# Fitting a helical minibinder to 8-oxo-dGTP diphosphatase

How do you cover a protein surface where greasy side chains lie among histidines, acids and exposed backbone? Burying hydrocarbon is generally rewarding, but a polar group stripped of its water needs a new partner. That is the problem posed by this site on bacterial 8-oxo-dGTP diphosphatase, and we approach it with a minibinder of 69 residues.

Here is the target: MHTSEPATRQTPQSTPQEPQQRLIRVVGAAIMRDGTVLCAQRGSTKSLAGYWEFPGGKIEVHETPQQALQREIEEELRCEITVGHELCTTRYAYDFSTIELTTFLCHLTEGEPHLTEHREVRWLSPNHLHELDWAPADREAVGLLESMPSTVCAVSDFPEAMQS

And here is the starting binder: SEEAERIIKYYFDLAKRNPIAAEKELSEFLKAMAESGKASHLTIVQLEFALITLIDMAKKEREKRKAAQ

Modelled complex:
Amino acid sequence: MHTSEPATRQTPQSTPQEPQQRLIRVVGAAIMRDGTVLCAQRGSTKSLAGYWEFPGGKIEVHETPQQALQREIEEELRCEITVGHELCTTRYAYDFSTIELTTFLCHLTEGEPHLTEHREVRWLSPNHLHELDWAPADREAVGLLESMPSTVCAVSDFPEAMQS
Amino acid sequence: SEEAERIIKYYFDLAKRNPIAAEKELSEFLKAMAESGKASHLTIVQLEFALITLIDMAKKEREKRKAAQ
Repeated sequence: MHTSEPATRQTPQSTPQEPQQRLIRVVGAAIMRDGTVLCAQRGSTKSLAGYWEFPGGKIEVHETPQQALQREIEEELRCEITVGHELCTTRYAYDFSTIELTTFLCHLTEGEPHLTEHREVRWLSPNHLHELDWAPADREAVGLLESMPSTVCAVSDFPEAMQS
Repeated sequence: SEEAERIIKYYFDLAKRNPIAAEKELSEFLKAMAESGKASHLTIVQLEFALITLIDMAKKEREKRKAAQ
């Protein structure tokens, strides 16, 4: 019996079987407020220091992704969020591990971000996100956010999607 | 379009009166869209982004009115 690949369509990996790497599952929050998204600059004690990311962290044992994200945001920024739909899941390979980052749309529900670990935070509109130097794993989510249609355009597609 | 404008007005007006209710109705609406199978995941995410932005604008208007009293 042949083991099947995770996907039946073409994958970014061209090799039939790669050496097994440690897979680290992490979550990130694209936190929205007033049509802007919270961007966080990685601190000097972390890999990719000075690059920008959506804040988050590793999913711990017995946590859902949503629980992990709410915990990480409270720890790192001292505020509360509602976790919405998954924006994307991105895999990025490092030397000894592969990061699987799931980024969610989130809504700030209580408090204001306060720095604890990050060097800086900024609220940017989607069309200004490209001004920052994003960590590689976050770039797919940035691209999706930059391509968000206006409210009128997004809602205009709604009547067709609801017809059954 | 006219239908889009009505949806925008509905959520904006609801969020001005009761932001918690607006967020709840948005969540239920997006869930129904996802369960229908008629909308792509990308469409649902784009709609979520747009309507949360609208609700935030309405919350801001609500706070301005309270501060003016």

Every structure and binding outcome we discuss is computed, with no experiment behind it. Each step makes one substitution in the template, meaning the best binder so far. At the outset, the binder's helix 3 supplies most of the interface, with support from helices 1 and 2.

## The middle of helix 3

We begin by changing Ile52 to Phe, and predicted affinity increases. Isoleucine touches the target's Met32 and His107, while the ring keeps only His107 in this model. Nearby, binder Glu48 gains a hydrogen bond to that histidine and binder Phe49 reaches target Val37, although some other contacts with target His85 and His107 lapse. A broad aromatic face may seat the helix better against the target's strands. Phe52 joins the template.

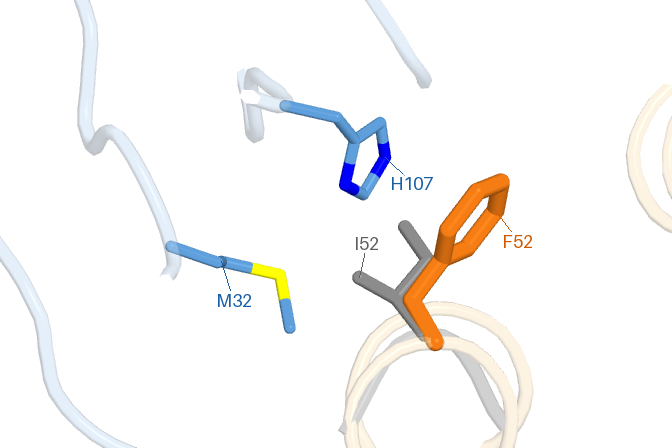
Ile52 to Phe beside target Met32 and His107, with the old side chain in gray, the new one in orange and target residues in blue. Each close-up shows one of several predicted models, with close polar atoms joined by dashes; the text follows the consensus of the predictions, so the two can differ.

Next door, Thr53 to Ile is predicted to strengthen binding. Threonine meets only target Gly35, and isoleucine adds the target's Met32 and Val152. Trading a hydroxyl for hydrocarbon plausibly suits those nonpolar neighbors. The binder also resettles, with helix 1 exchanging contacts at target Val155 and Ser156 for others at Pro149 and Thr151. We carry Ile53 forward with Phe52.

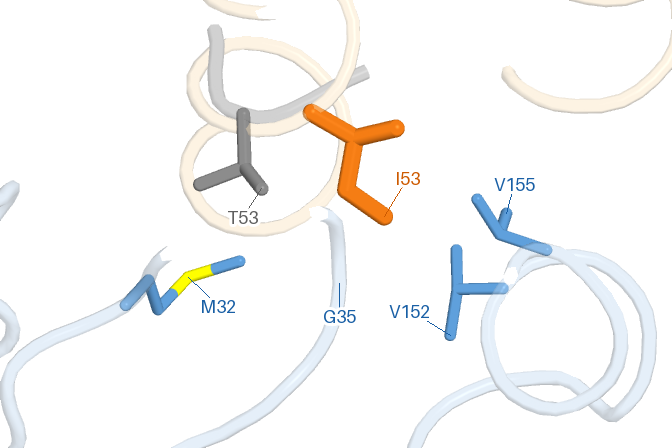
Thr53 to Ile with target Met32, Gly35, Val152 and Val155, the old binder overlaid on the new pose.

## Early helix 3 and the supporting helices

With Val45 to Arg, predicted affinity decreases sharply. Valine rests against target Leu87. Arginine keeps that contact, hydrogen-bonds to the same residue's backbone and reaches target Met148. However, binder His41 loses its hydrogen bonds to the backbone of target Glu86 and Leu87. The long, charged side chain seems to displace a more valuable interaction than it supplies, so valine stays.

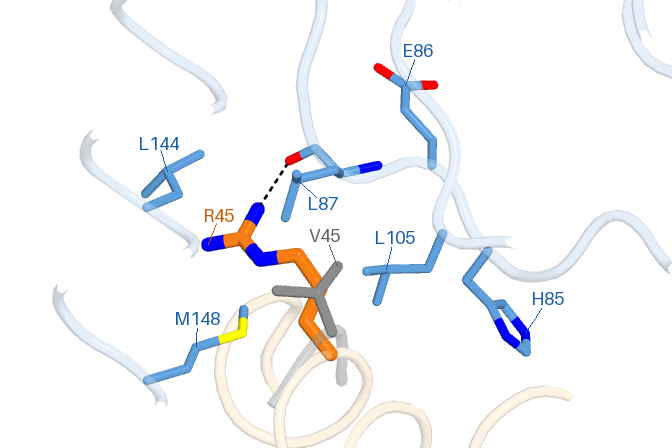
Val45 to Arg among target His85, Glu86, Leu87, Leu105, Leu144 and Met148.

On helix 2, Ala34 to Ser makes no appreciable difference in silico. Alanine only grazes target His85, and serine finds no lasting partner. The binder moves, bringing helix 1 onto target Phe158 and Met162 and away from Pro149 and Thr151, apparently an even exchange. The template is unchanged.

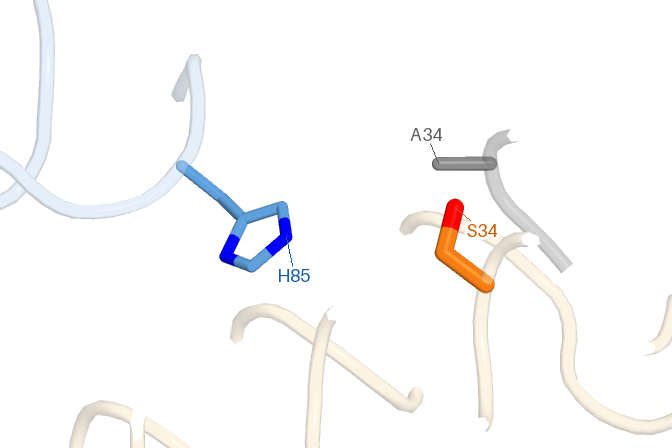
Ala34 to Ser, shown with target His85.

On helix 1, Glu5 to Leu is computed to be neutral. Either side chain lies against target Pro149, suggesting that this contact needs no negative charge. Binder Gln46 loses its hydrogen bond to target Ser147, and binder Phe49 parts from target Val37, at no evident net cost. We keep Glu5.

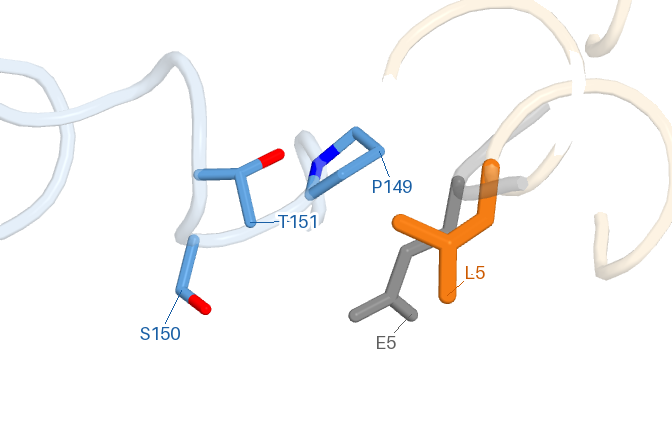
Glu5 to Leu near target Pro149, Ser150 and Thr151.

## Helix 3 at the target's Asp34 loop

Changing Lys60 to Leu leaves predicted affinity about where it is. Lysine forms a salt bridge with target Asp34 and a hydrogen bond to the backbone of target Ala161, whereas leucine makes no persistent contact. Charged pairs at a rim often gain little over being hydrated, which may be the case here. Lysine remains.

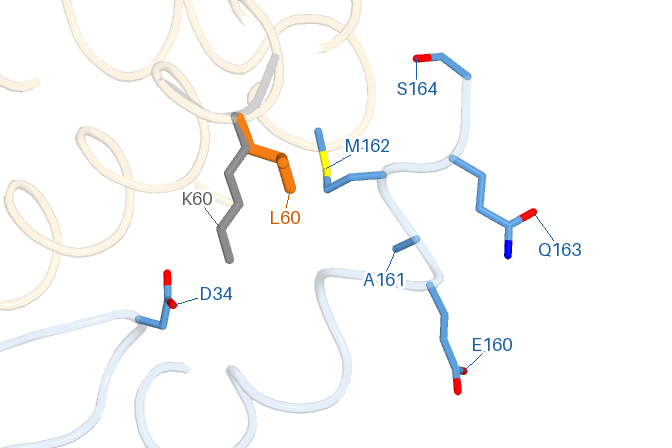
Lys60 to Leu with target Asp34 and the stretch from Glu160 to Ser164.

One turn back, Asp56 to Met is expected to reduce affinity greatly. The aspartate sits close to the negative charge of target Asp34, so you might take it for a liability. Yet it hydrogen-bonds to that residue's backbone and to target His107. Methionine merely brushes the target's Asp34 and Leu108, and binder Ile53 loses touch with target Met32. The hydrogen bonds probably outweigh the repulsion, and the template keeps Asp56.

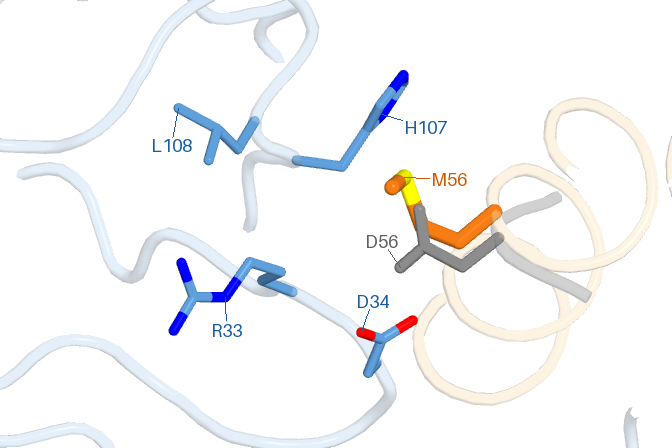
Asp56 to Met with target Arg33, Asp34, His107 and Leu108.

## Around the hydrophobic center

Gln46 to Phe, on helix 3, performs on a par with the template in silico. Glutamine lies along target Met148 and Pro149 and hydrogen-bonds to the backbone of target Ser147. Phenylalanine contacts the same residues without that bond. Extra nonpolar surface may offset the loss, but the substitution is not adopted.

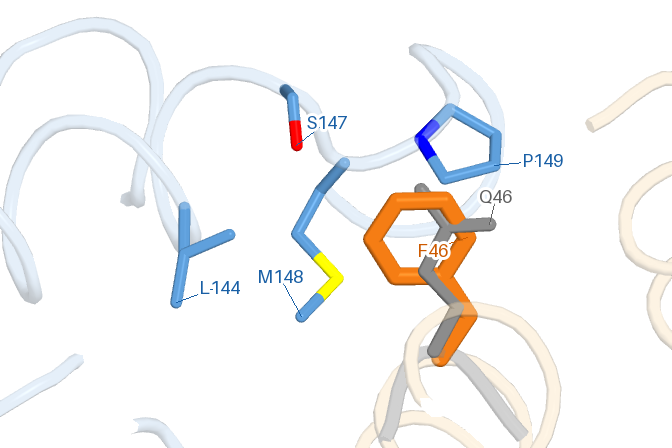
Gln46 to Phe beside target Leu144, Ser147, Met148 and Pro149.

Farther along the helix, Ile55 to Leu has little effect on predicted binding. Both isomers lean on target His107, and the surrounding contacts hold. Where the side chain branches seems unimportant, and isoleucine stays.

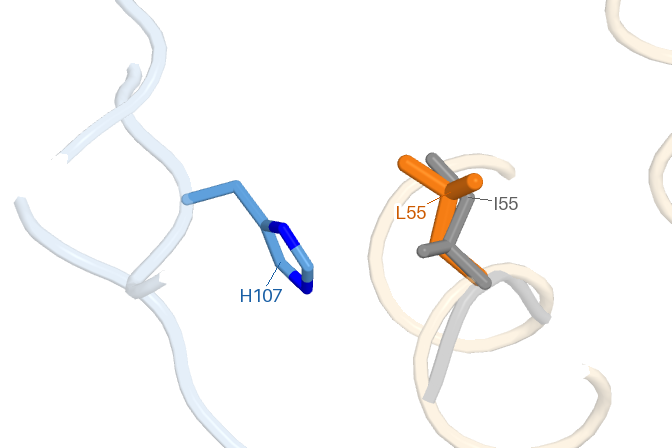
Ile55 to Leu next to target His107.

Now take Ile53 to Tyr, which underperforms by a wide margin in silico. Isoleucine spans the target's Met32, Gly35 and Val152. Tyrosine keeps the glycine and meets target Asp34, but gives up the hydrophobic partners. The binder is repositioned too, with helix 1 leaving target Pro149 and Thr151. We can infer that a long ring with a polar tip fits this space poorly, and we retain Ile53.

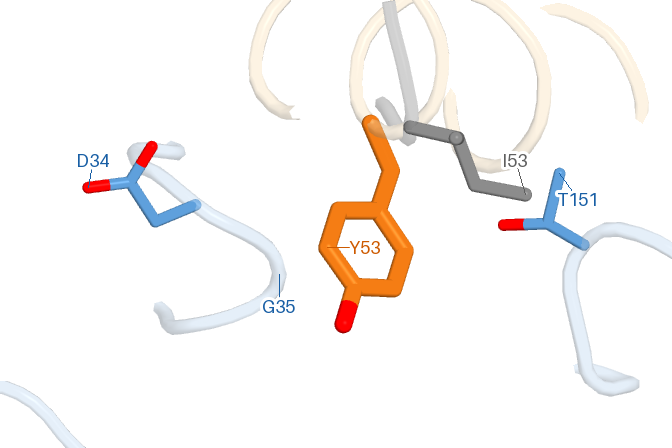
Ile53 to Tyr with target Asp34, Gly35 and Thr151, the old binder superimposed on the new pose.

Back on helix 1, Glu5 to Arg is computed to be unfavorable. Glutamate touches target Pro149, while arginine settles on nothing. As the binder shifts, its Ile8 and Phe12 lose contacts around target Pro149 to Val152, although its Glu23 gains hydrogen bonds to target Thr82 and His107. Since leucine is tolerated here, arginine's length or positive charge is a likelier cause than the missing acid. Glu5 stays.

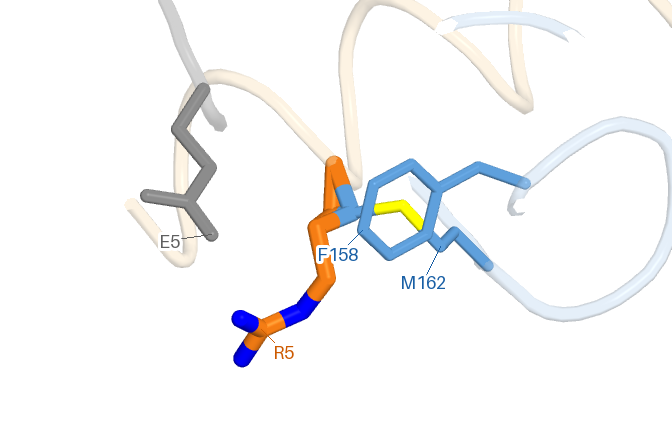
Glu5 to Arg with target Phe158 and Met162, the old binder overlaid on the new pose.

Predicted affinity holds steady when we change Gln46 to Leu. Leucine preserves the contacts with target Met148 and Pro149 but cannot hydrogen-bond to target Ser147. Taken with phenylalanine, this suggests that the bond is dispensable when a side chain still covers the patch. The template keeps glutamine.

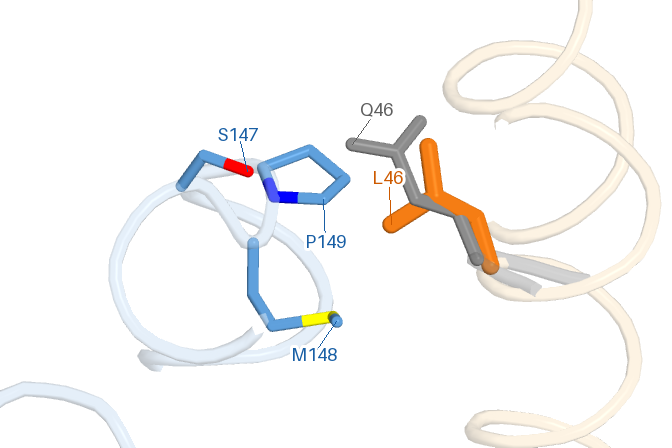
Gln46 to Leu beside target Ser147, Met148 and Pro149.

## The two ends of helix 3

Leu42 to Phe comes out level with the template in silico. Leucine only skims target Leu144 and Ser147, while the ring engages target Leu144 and Met148. Meanwhile, binder His41 and Gln46 lose hydrogen bonds to target Leu87 and Ser147, respectively, and binder Val45 lets go of target Leu87. The local gain appears to be paid for by the neighbors, and we leave it aside.

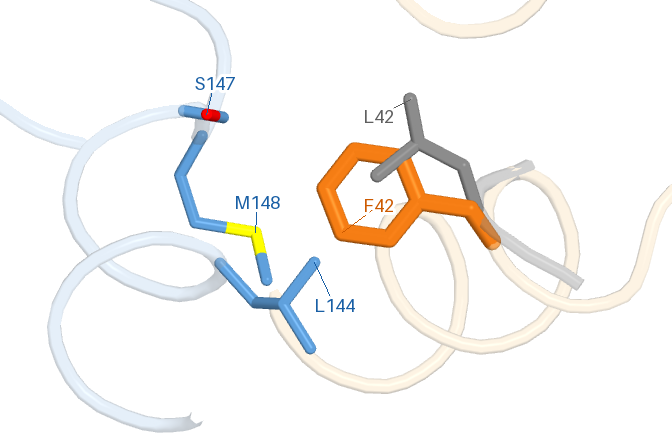
Leu42 to Phe near target Leu144, Ser147 and Met148.

The step from Ile55 to Thr is expected neither to enhance nor to reduce affinity. The smaller, more polar threonine still reaches target His107, though binder Ile53 slips off target Met32. With leucine also accepted, position 55 looks undemanding. Isoleucine remains in the template.

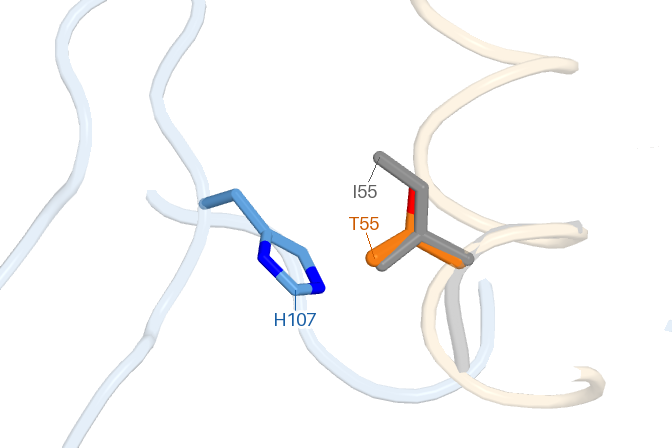
Ile55 to Thr next to target His107.

Asp56 to Leu is predicted to weaken binding severely. Leucine cannot reproduce aspartate's hydrogen bonds to target His107 and the target's Asp34 backbone. The model fails to place this binder reliably, so we have no new contacts to interpret. Still, the result agrees with methionine in suggesting that this spot needs a hydrogen-bonding partner. We keep Asp56.

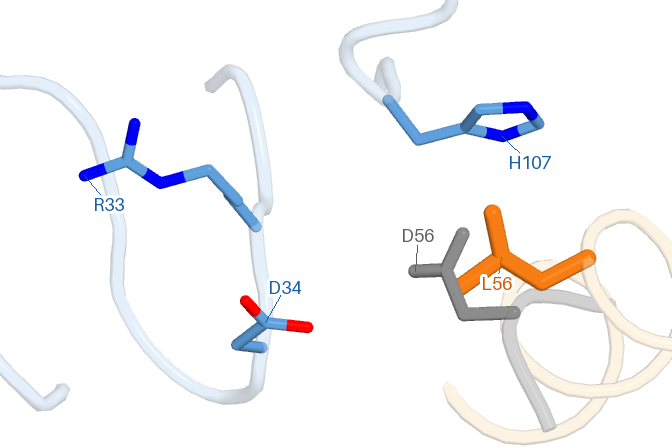
Asp56 to Leu with target Arg33, Asp34 and His107.

At the helix's other end, His41 to Asn is computed to be strongly unfavorable. Histidine hydrogen-bonds to the backbone of target Glu86 and Leu87 and nestles against that leucine. Asparagine retains only the bond to target Glu86, and helix 1 slides from target Pro149 and Thr151 toward Val155 and Ser156. Polarity alone seems insufficient without the ring's reach and shape, so His41 stays.

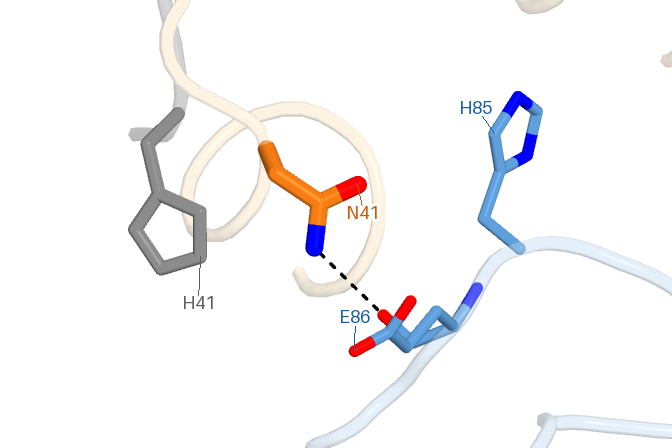
His41 to Asn with target His85 and Glu86, the old binder superimposed on the new pose.

## The interface as a whole

The best design combines Ile52 to Phe with Thr53 to Ile. It far outperforms the starting binder in silico, and its interface is predicted with confidence.

Its sequence is: SEEAERIIKYYFDLAKRNPIAAEKELSEFLKAMAESGKASHLTIVQLEFALFILIDMAKKEREKRKAAQ

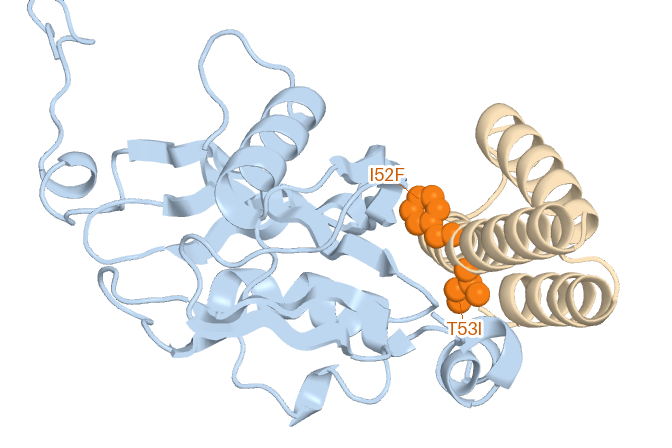
The whole final complex, with the target in pale blue, the binder in pale orange and the side chains that differ from the start as orange spheres.

So what does this target want? The predictions favor a helix with a hydrophobic middle and polar anchors on either side. In the final model, an aromatic ring at binder position 52 covers target Met32, Leu105, Cys106 and His107, while a branched aliphatic side chain at 53 bridges target Met32 and Val152. Binder Phe49 fills a broad nonpolar patch and binder Glu48 hydrogen-bonds to target His85, although neither is tested by substitution.

For the anchors, the predictions favor histidine at binder position 41, facing the backbone of target Glu86 and Leu87, and aspartate at 56, facing target His107 and the Asp34 backbone. A compact nonpolar residue at 45 appears to leave the histidine anchor undisturbed. Binder positions 34, 42, 46, 55 and 60 accept the alternatives tried without predicted gain, as position 5 accepts leucine. The choices computed to be worth avoiding are arginine at 5 or 45, tyrosine at 53, asparagine at 41, and a greasy side chain in place of the aspartate at 56.